Scientist: Here are the target, an XRE-family helix-turn-helix transcriptional regulator from Caloramator quimbayensis, and a 74-residue minibinder.

Target: MSQEELCSKSGIRRGTLDTFEFNEAYPSPITLIRIAKALNEPIEYFFDNYYKFVFIQSEILKKWRNKNKLSIRSAAKVLDINEKTLWQWENNICYMNRVTYEKVKHIILNE

Starting design: MSSSESEERRRMKEELRRVLRDFMEAMKEYGEWKARKAEEEGEEAREEEQIFRSRIRALWFRIQKLLDELLSDQ

Predicted structure:
Amino acid sequence: MSQEELCSKSGIRRGTLDTFEFNEAYPSPITLIRIAKALNEPIEYFFDNYYKFVFIQSEILKKWRNKNKLSIRSAAKVLDINEKTLWQWENNICYMNRVTYEKVKHIILNE
Amino acid sequence: MSSSESEERRRMKEELRRVLRDFMEAMKEYGEWKARKAEEEGEEAREEEQIFRSRIRALWFRIQKLLDELLSDQ
């Protein structure tokens, strides 16, 4: 299992619904990729604002951080998240989950 | 691939679309139920929640099974 699969599954465990986020009515980004592939549809067909963000999160996060002249450490403090986690998002190690997106989107996108 | 296998894959894709729609609707209904019942406690609320979660779990596992089957021939 790749680092990316492990990181993306940290909030949703295979084989049990107990780790599924019932506060969100949508598949994980990895599951959405599988759905789009299985249906032979462009993945963008299924996008809402979260998916539009998360699939290009590395570009968005780097752009926001550079615009504000922030190191990864400083940016992590601004977003109130772990420095290693922000580094992982910027390097596409894992996808930001929807709950976190809702917390940080106003800082990153609204300015 | 035989025409019967191609038709079976088409039926599985149609089912996946239907089950996905049902899953998203069930999650929405559960979220609305939670918002209405946020202040309620007790056996009745737990039983209602278990019914929602059981239905959602069934739909989720069906989606995963269909994905496994549709993607196994890659």
């Amino acid at each position: 299992m790749s680092q990316e699969e492990l990181c993306s599954k940290s909030g949703i465990r295979r084989g049990t619904l107990d780790t599924f986020e019932f506060n969100e009515a949508y598949p994980s980004p990895i599951t959405l990729i599988r759905i789009a592939k299985a249906l032979n549809e462009p993945i963008e067909y299924f996008f809402d604002n979260y998916y539009k963000f998360v699939f290009i999160q590395s570009e968005i996060l780097k752009k926001w951080r550079n615009k504000n002249k922030l190191s990864i450490r400083s940016a992590a403090k601004v977003l109130d998240i772990n420095e290693k986690t922000l580094w992982q998002w910027e390097n596409n190690i894992c996808y930001m989950n929807r709950v976190t997106y809702e917390k940080v989107k106003h800082i990153i996108l609204n300015e | 691939m035989s025409s019967s296998e191609s038709e079976e894959r088409r039926r599985m894709k149609e089912e996946l679309r239907r089950v996905l729609r049902d899953f998203m609707e069930a999650m929405k209904e559960y979220g609305e139920w939670k918002a209405r019942k946020a202040e309620e406690e007790g056996e009745e609320a737990r039983e209602e929640e278990q019914i929602f979660r059981s239905r959602i779990r069934a739909l989720w596992f069906r989606i995963q099974k269909l994905l496994d089957e549709l993607l196994s021939d890659q």

How does the binder sit?

Colleague: Every structure and outcome here is computed, not measured. The binder's first helix lays L16 and L20 against target L39 and I35, while R17 pairs with target E41. From its second helix, Q64, L67, D68, L70 and L71 meet the target stretch from R34 to A38.

Scientist: Take L to A at position 71, where leucine rests on target R34, K37 and A38. Does the mutant hold on more tightly?

Colleague: Seemingly not; its predicted grip loosens. No reliable pose emerges, perhaps because alanine cannot cover those three residues.

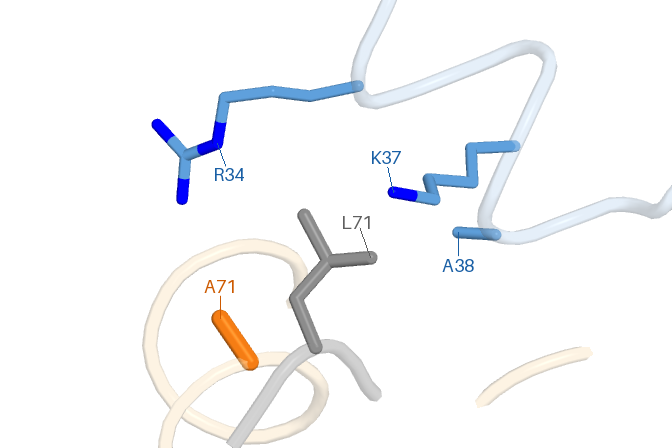
L to A at position 71 near target R34, K37 and A38, with the old side chain gray, the new orange and target residues blue. The close-ups each come from a single predicted structure, whose polar contacts are dashed; some don't hold up in repeat predictions, and the text doesn't count them.

Scientist: Binder M27 touches target F20 and A25. What happens to binding with M to A at position 27?

Colleague: It likely goes up, making this the incumbent. Alanine keeps only the A25 contact. A short side chain may let the helix settle more easily against that loop.

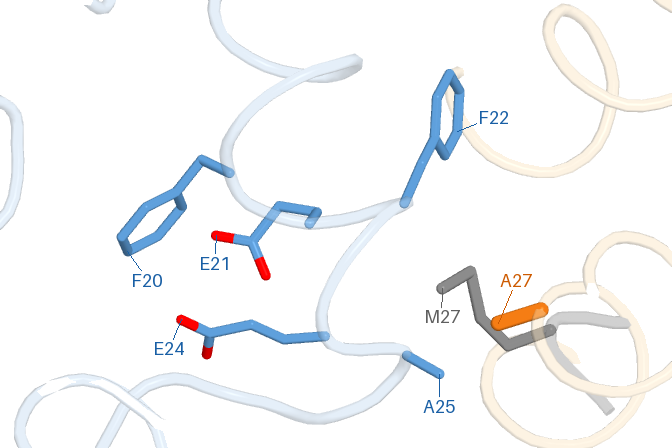
M to A at position 27, near target F20 and A25.

Scientist: Binder L70 sits on target A38. Does L to F at position 70 weaken or strengthen the grip?

Colleague: It is predicted to weaken it greatly, leaving no dependable pose. The ring probably needs more room than the target helix allows.

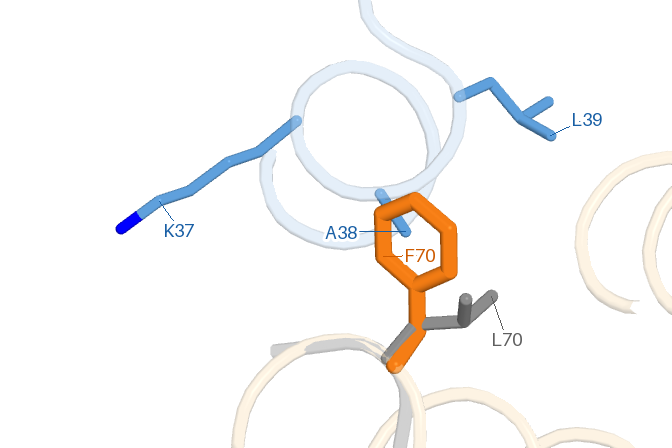
L to F at position 70, overlaid on the earlier pose near target K37, A38 and L39.

Scientist: Suppose we introduce F to H at position 23, which in the incumbent lies against target Y26. What happens?

Colleague: Predicted binding increases sharply, and this becomes the incumbent. The pose shifts, and histidine touches target A25 and hydrogen-bonds to the E24 backbone. That polar link may outweigh the contacts lost between binder M24 and target Y26, and binder I56 and target F22.

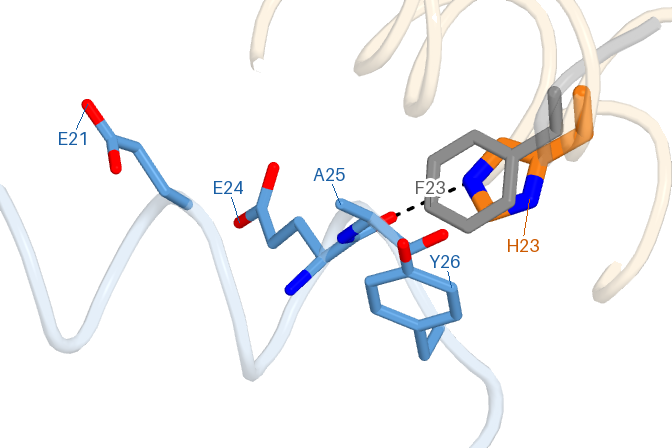
F to H at position 23, near target E24, A25 and Y26.

Scientist: Binder L67 nestles against target R34 and I35. Does L to Y at position 67 give a tighter hold?

Colleague: Seemingly not; the modelled grip loosens drastically, and the placement is uncertain. Tyrosine may be too bulky here.

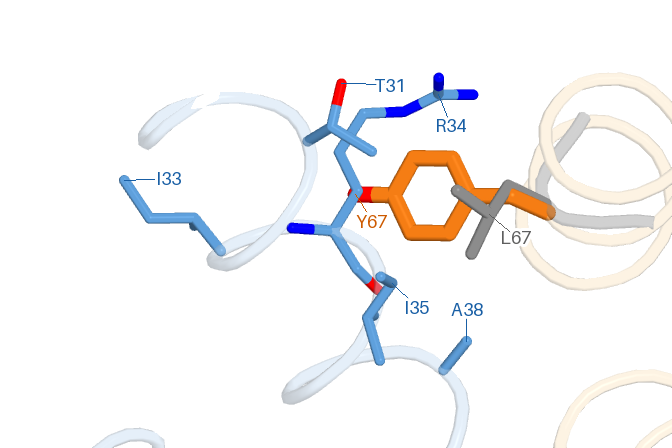
L to Y at position 67, overlaid on the earlier pose near target R34 and I35.

Scientist: What happens when L to Y at position 67 joins R to V at position 9, whose arginine has no consistent target contact?

Colleague: Binding likely goes far down, again without a trustworthy pose. Tyrosine alone does that, so we learn little about valine.

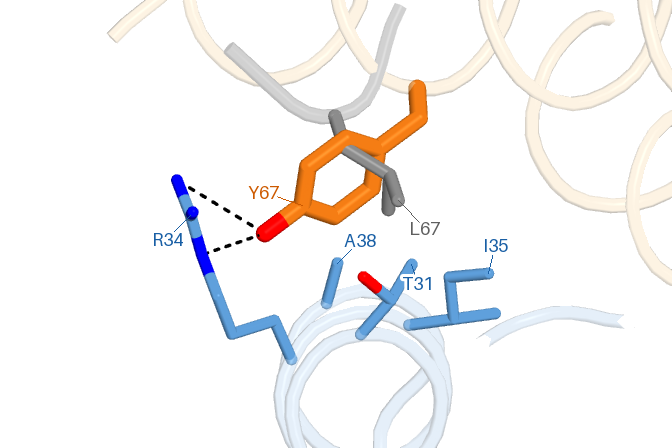
L to Y at position 67, near target T31, R34, I35 and A38.

Scientist: Binder Q64 hydrogen-bonds to target R34, beside L67. Do Q to S at position 64 and L to F at position 67 together weaken or strengthen the grip?

Colleague: They are expected to weaken it severely, with no clear pose. Serine may fall short of R34 and the ring may crowd it, but this mutant cannot separate those effects.

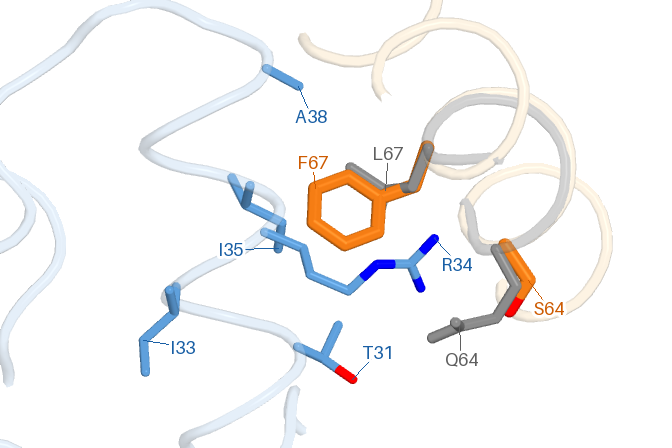
Q to S at position 64 and L to F at position 67, overlaid on the earlier pose near target R34 and I35.

Scientist: Suppose L to A at position 71 goes into the present incumbent, where leucine still covers target R34, K37 and A38. What happens?

Colleague: Computed binding decreases steeply. Alanine makes no lasting contact, and binder Q64 loses its bond to target R34, although binder W60 reaches target P27. The leucine probably anchors this end of the helix.

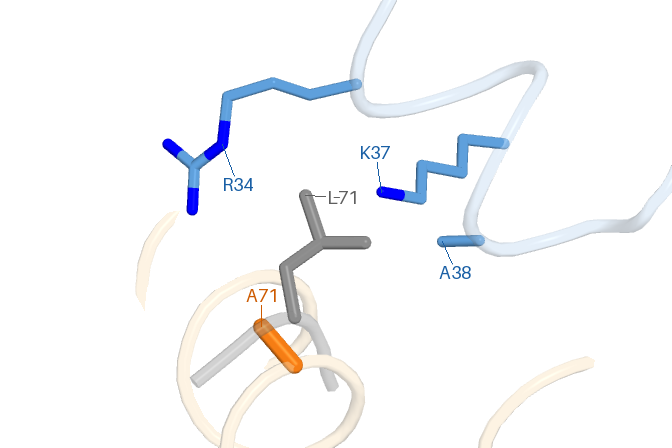
L to A at position 71, beside target R34, K37 and A38.

Scientist: Does L to F at position 67 alone, replacing the leucine on target R34 and I35, tighten the hold?

Colleague: Seemingly not; the predicted hold is far looser, with no convincing pose. Phenylalanine lacks tyrosine's hydroxyl, so the ring itself looks like the problem.

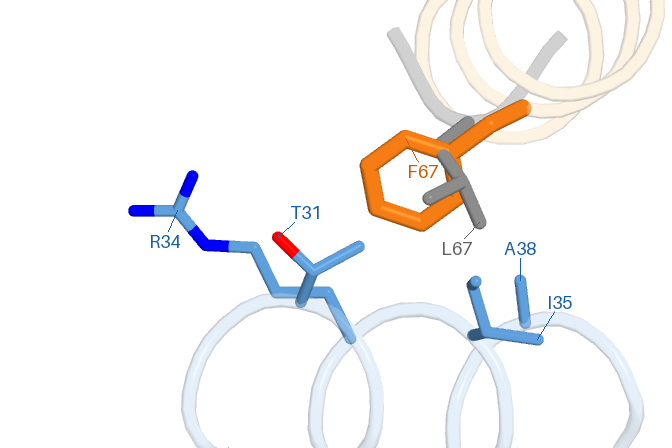
L to F at position 67, near target R34, I35 and A38.

Scientist: Binder K13 leans on target L39. What happens to binding with K to Y at position 13?

Colleague: It likely drops a long way. Tyrosine meets target A38 instead, while binder W60 gains target Y26, P27 and a hydrogen bond to the E24 backbone. Lysine's flexible carbon chain may suit L39 better, and the new contacts apparently don't compensate.

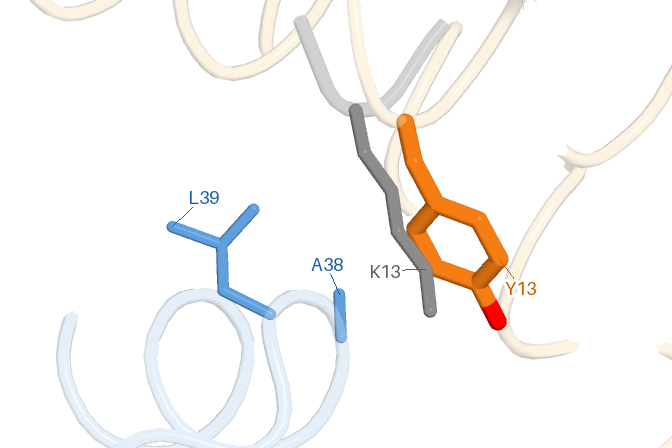
K to Y at position 13, near target A38 and L39.

Scientist: Do Q to I at position 64 and L to V at position 67, both beside target R34, weaken or strengthen the grip?

Colleague: They weaken it, by prediction. Valine touches target R34, I35 and A38, but isoleucine cannot make glutamine's hydrogen bond and finds no regular partner. Both also favor helices less, so either could be responsible.

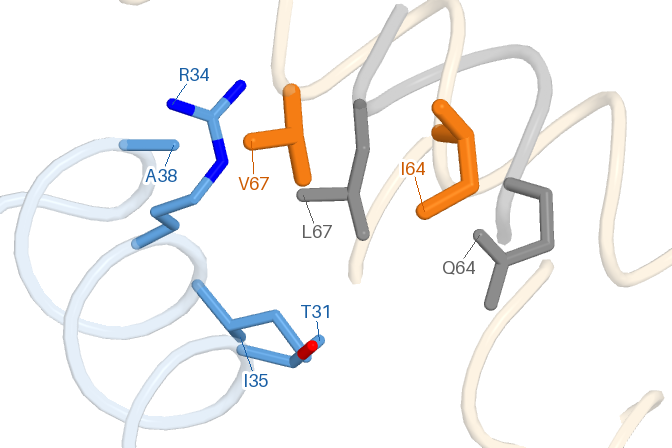
Q to I at position 64 and L to V at position 67, near target R34, I35 and A38.

Scientist: Suppose we introduce L to W at position 16, where leucine contacts target L39. What happens?

Colleague: Modelled binding decreases heavily, and no credible pose remains. Tryptophan is presumably too large for this spot.

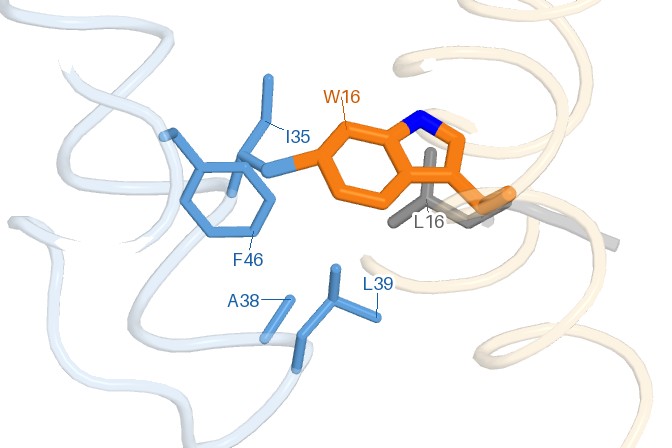
L to W at position 16, near target I35, L39 and F46.

Scientist: Take K to W at position 13, on target L39, with Y to H at position 30, which grazes target E21. Does that mutant hold more tightly?

Colleague: Seemingly not; its predicted grip is much looser. The pose moves, tryptophan trades L39 for a hydrogen bond to the target A38 backbone, and histidine has no stable contact. Binder W60 gains the same partners as with tyrosine at 13, hinting at a shared problem with rings, though both changes may contribute.

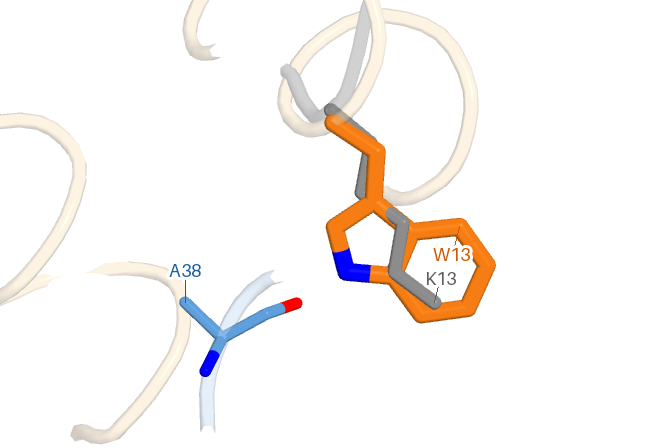
K to W at position 13 near target A38, with the old binder overlaid on the new pose.

Scientist: Binder H23 touches target A25 and bonds to the E24 backbone. What happens with H to Y at position 23?

Colleague: Binding likely goes down. Tyrosine keeps A25 and binder M24 gains target P27, but the hydrogen bond disappears. Histidine's compact polar ring seems to fit this loop better than tyrosine or phenylalanine.

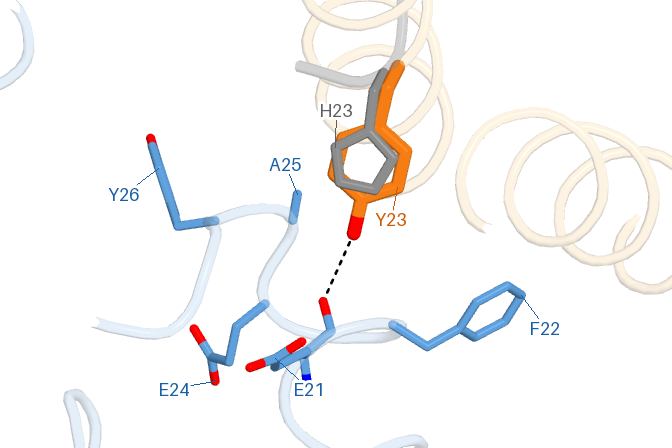
H to Y at position 23, near target E24, A25 and Y26.

Scientist: Binder L20 touches target I35, while binder R9 has no regular partner. Do R to V at position 9 and L to F at position 20 weaken or strengthen the grip?

Colleague: They are predicted to strengthen it, giving a new incumbent. Phenylalanine reaches target P27, L32, I35 and F46. Binder H23 and M24 gain target P27, and M24 regains Y26. Valine stays unengaged, so filling that hydrophobic hollow is the plausible explanation, though neither change is isolated.

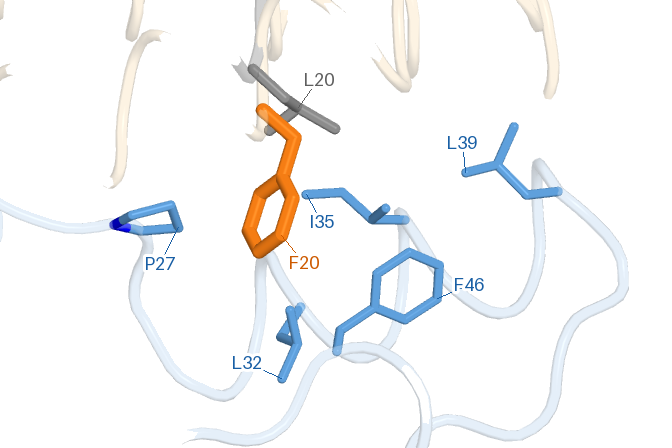
L to F at position 20, near target P27, L32, I35 and F46.

Scientist: Suppose we introduce I to L at position 56, which rests on target F20 and A25. What happens?

Colleague: Expected binding decreases greatly. Leucine only brushes A25. Binder W60 gains target T31, but binder K13, H23 and I63 lose target L39, P27 and I35, respectively. Moving the side chain's branch point may unsettle the wider fit.

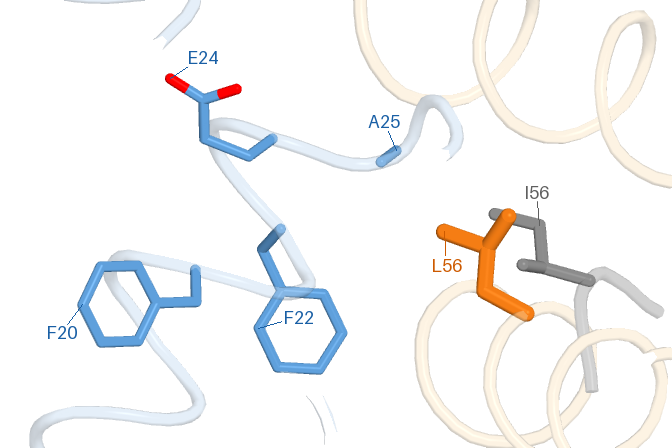
I to L at position 56, near target F20 and A25.

Scientist: Does K to R at position 13, again on target L39, give a tighter hold?

Colleague: Seemingly not; the predicted grip loosens. Arginine keeps L39 and bonds to the target A38 backbone, and binder Y30 and W60 add contacts. However, binder F20, H23 and Q64 lose target L32, P27 and T31, respectively. All three larger residues at 13 engage A38, possibly nudging the binder off its preferred seat.

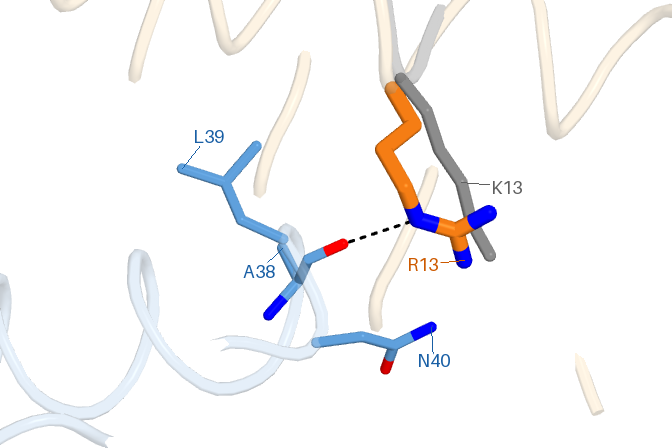
K to R at position 13, with the old binder overlaid on the new pose near target A38 and L39.

Scientist: Which design is best overall?

Colleague: The incumbent carrying V9, F20, H23 and A27. It has a confident modelled interface and is predicted to bind far better than the start.

Final design: MSSSESEEVRRMKEELRRVFRDHMEAAKEYGEWKARKAEEEGEEAREEEQIFRSRIRALWFRIQKLLDELLSDQ

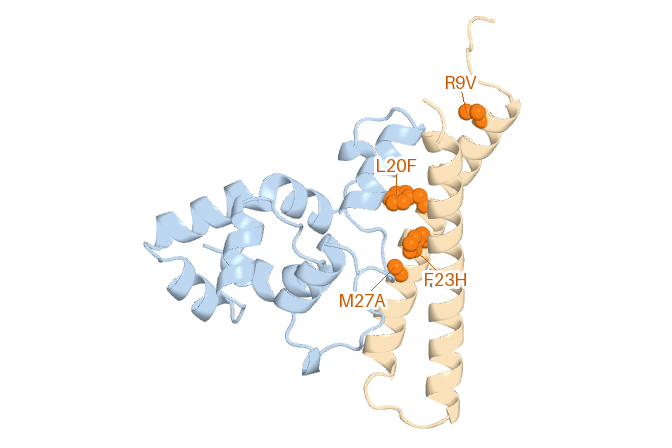
The final complex, with the target pale blue, the binder pale orange and the changed side chains as orange spheres.

Scientist: What does this target want from a binder?

Colleague: The predictions favor an aromatic ring at binder position 20, probably to fill the hollow around target L32, I35 and F46. Along the target's loop, they favor histidine at 23 for a backbone hydrogen bond, small alanine at 27 and isoleucine at 56. Binder leucines 16, 67, 70 and 71 cover the target helix from R34 to L39, with lysine preferred at 13. Binder Q64 bonds to target T31 and R34, while binder R17, R53 and D68 form salt bridges with target E41, D18 and R34, though none of these four is changed alone. The predictions argue against rings at 13, 16, 67 and 70, arginine at 13, tyrosine at 23, leucine at 56 and alanine at 71.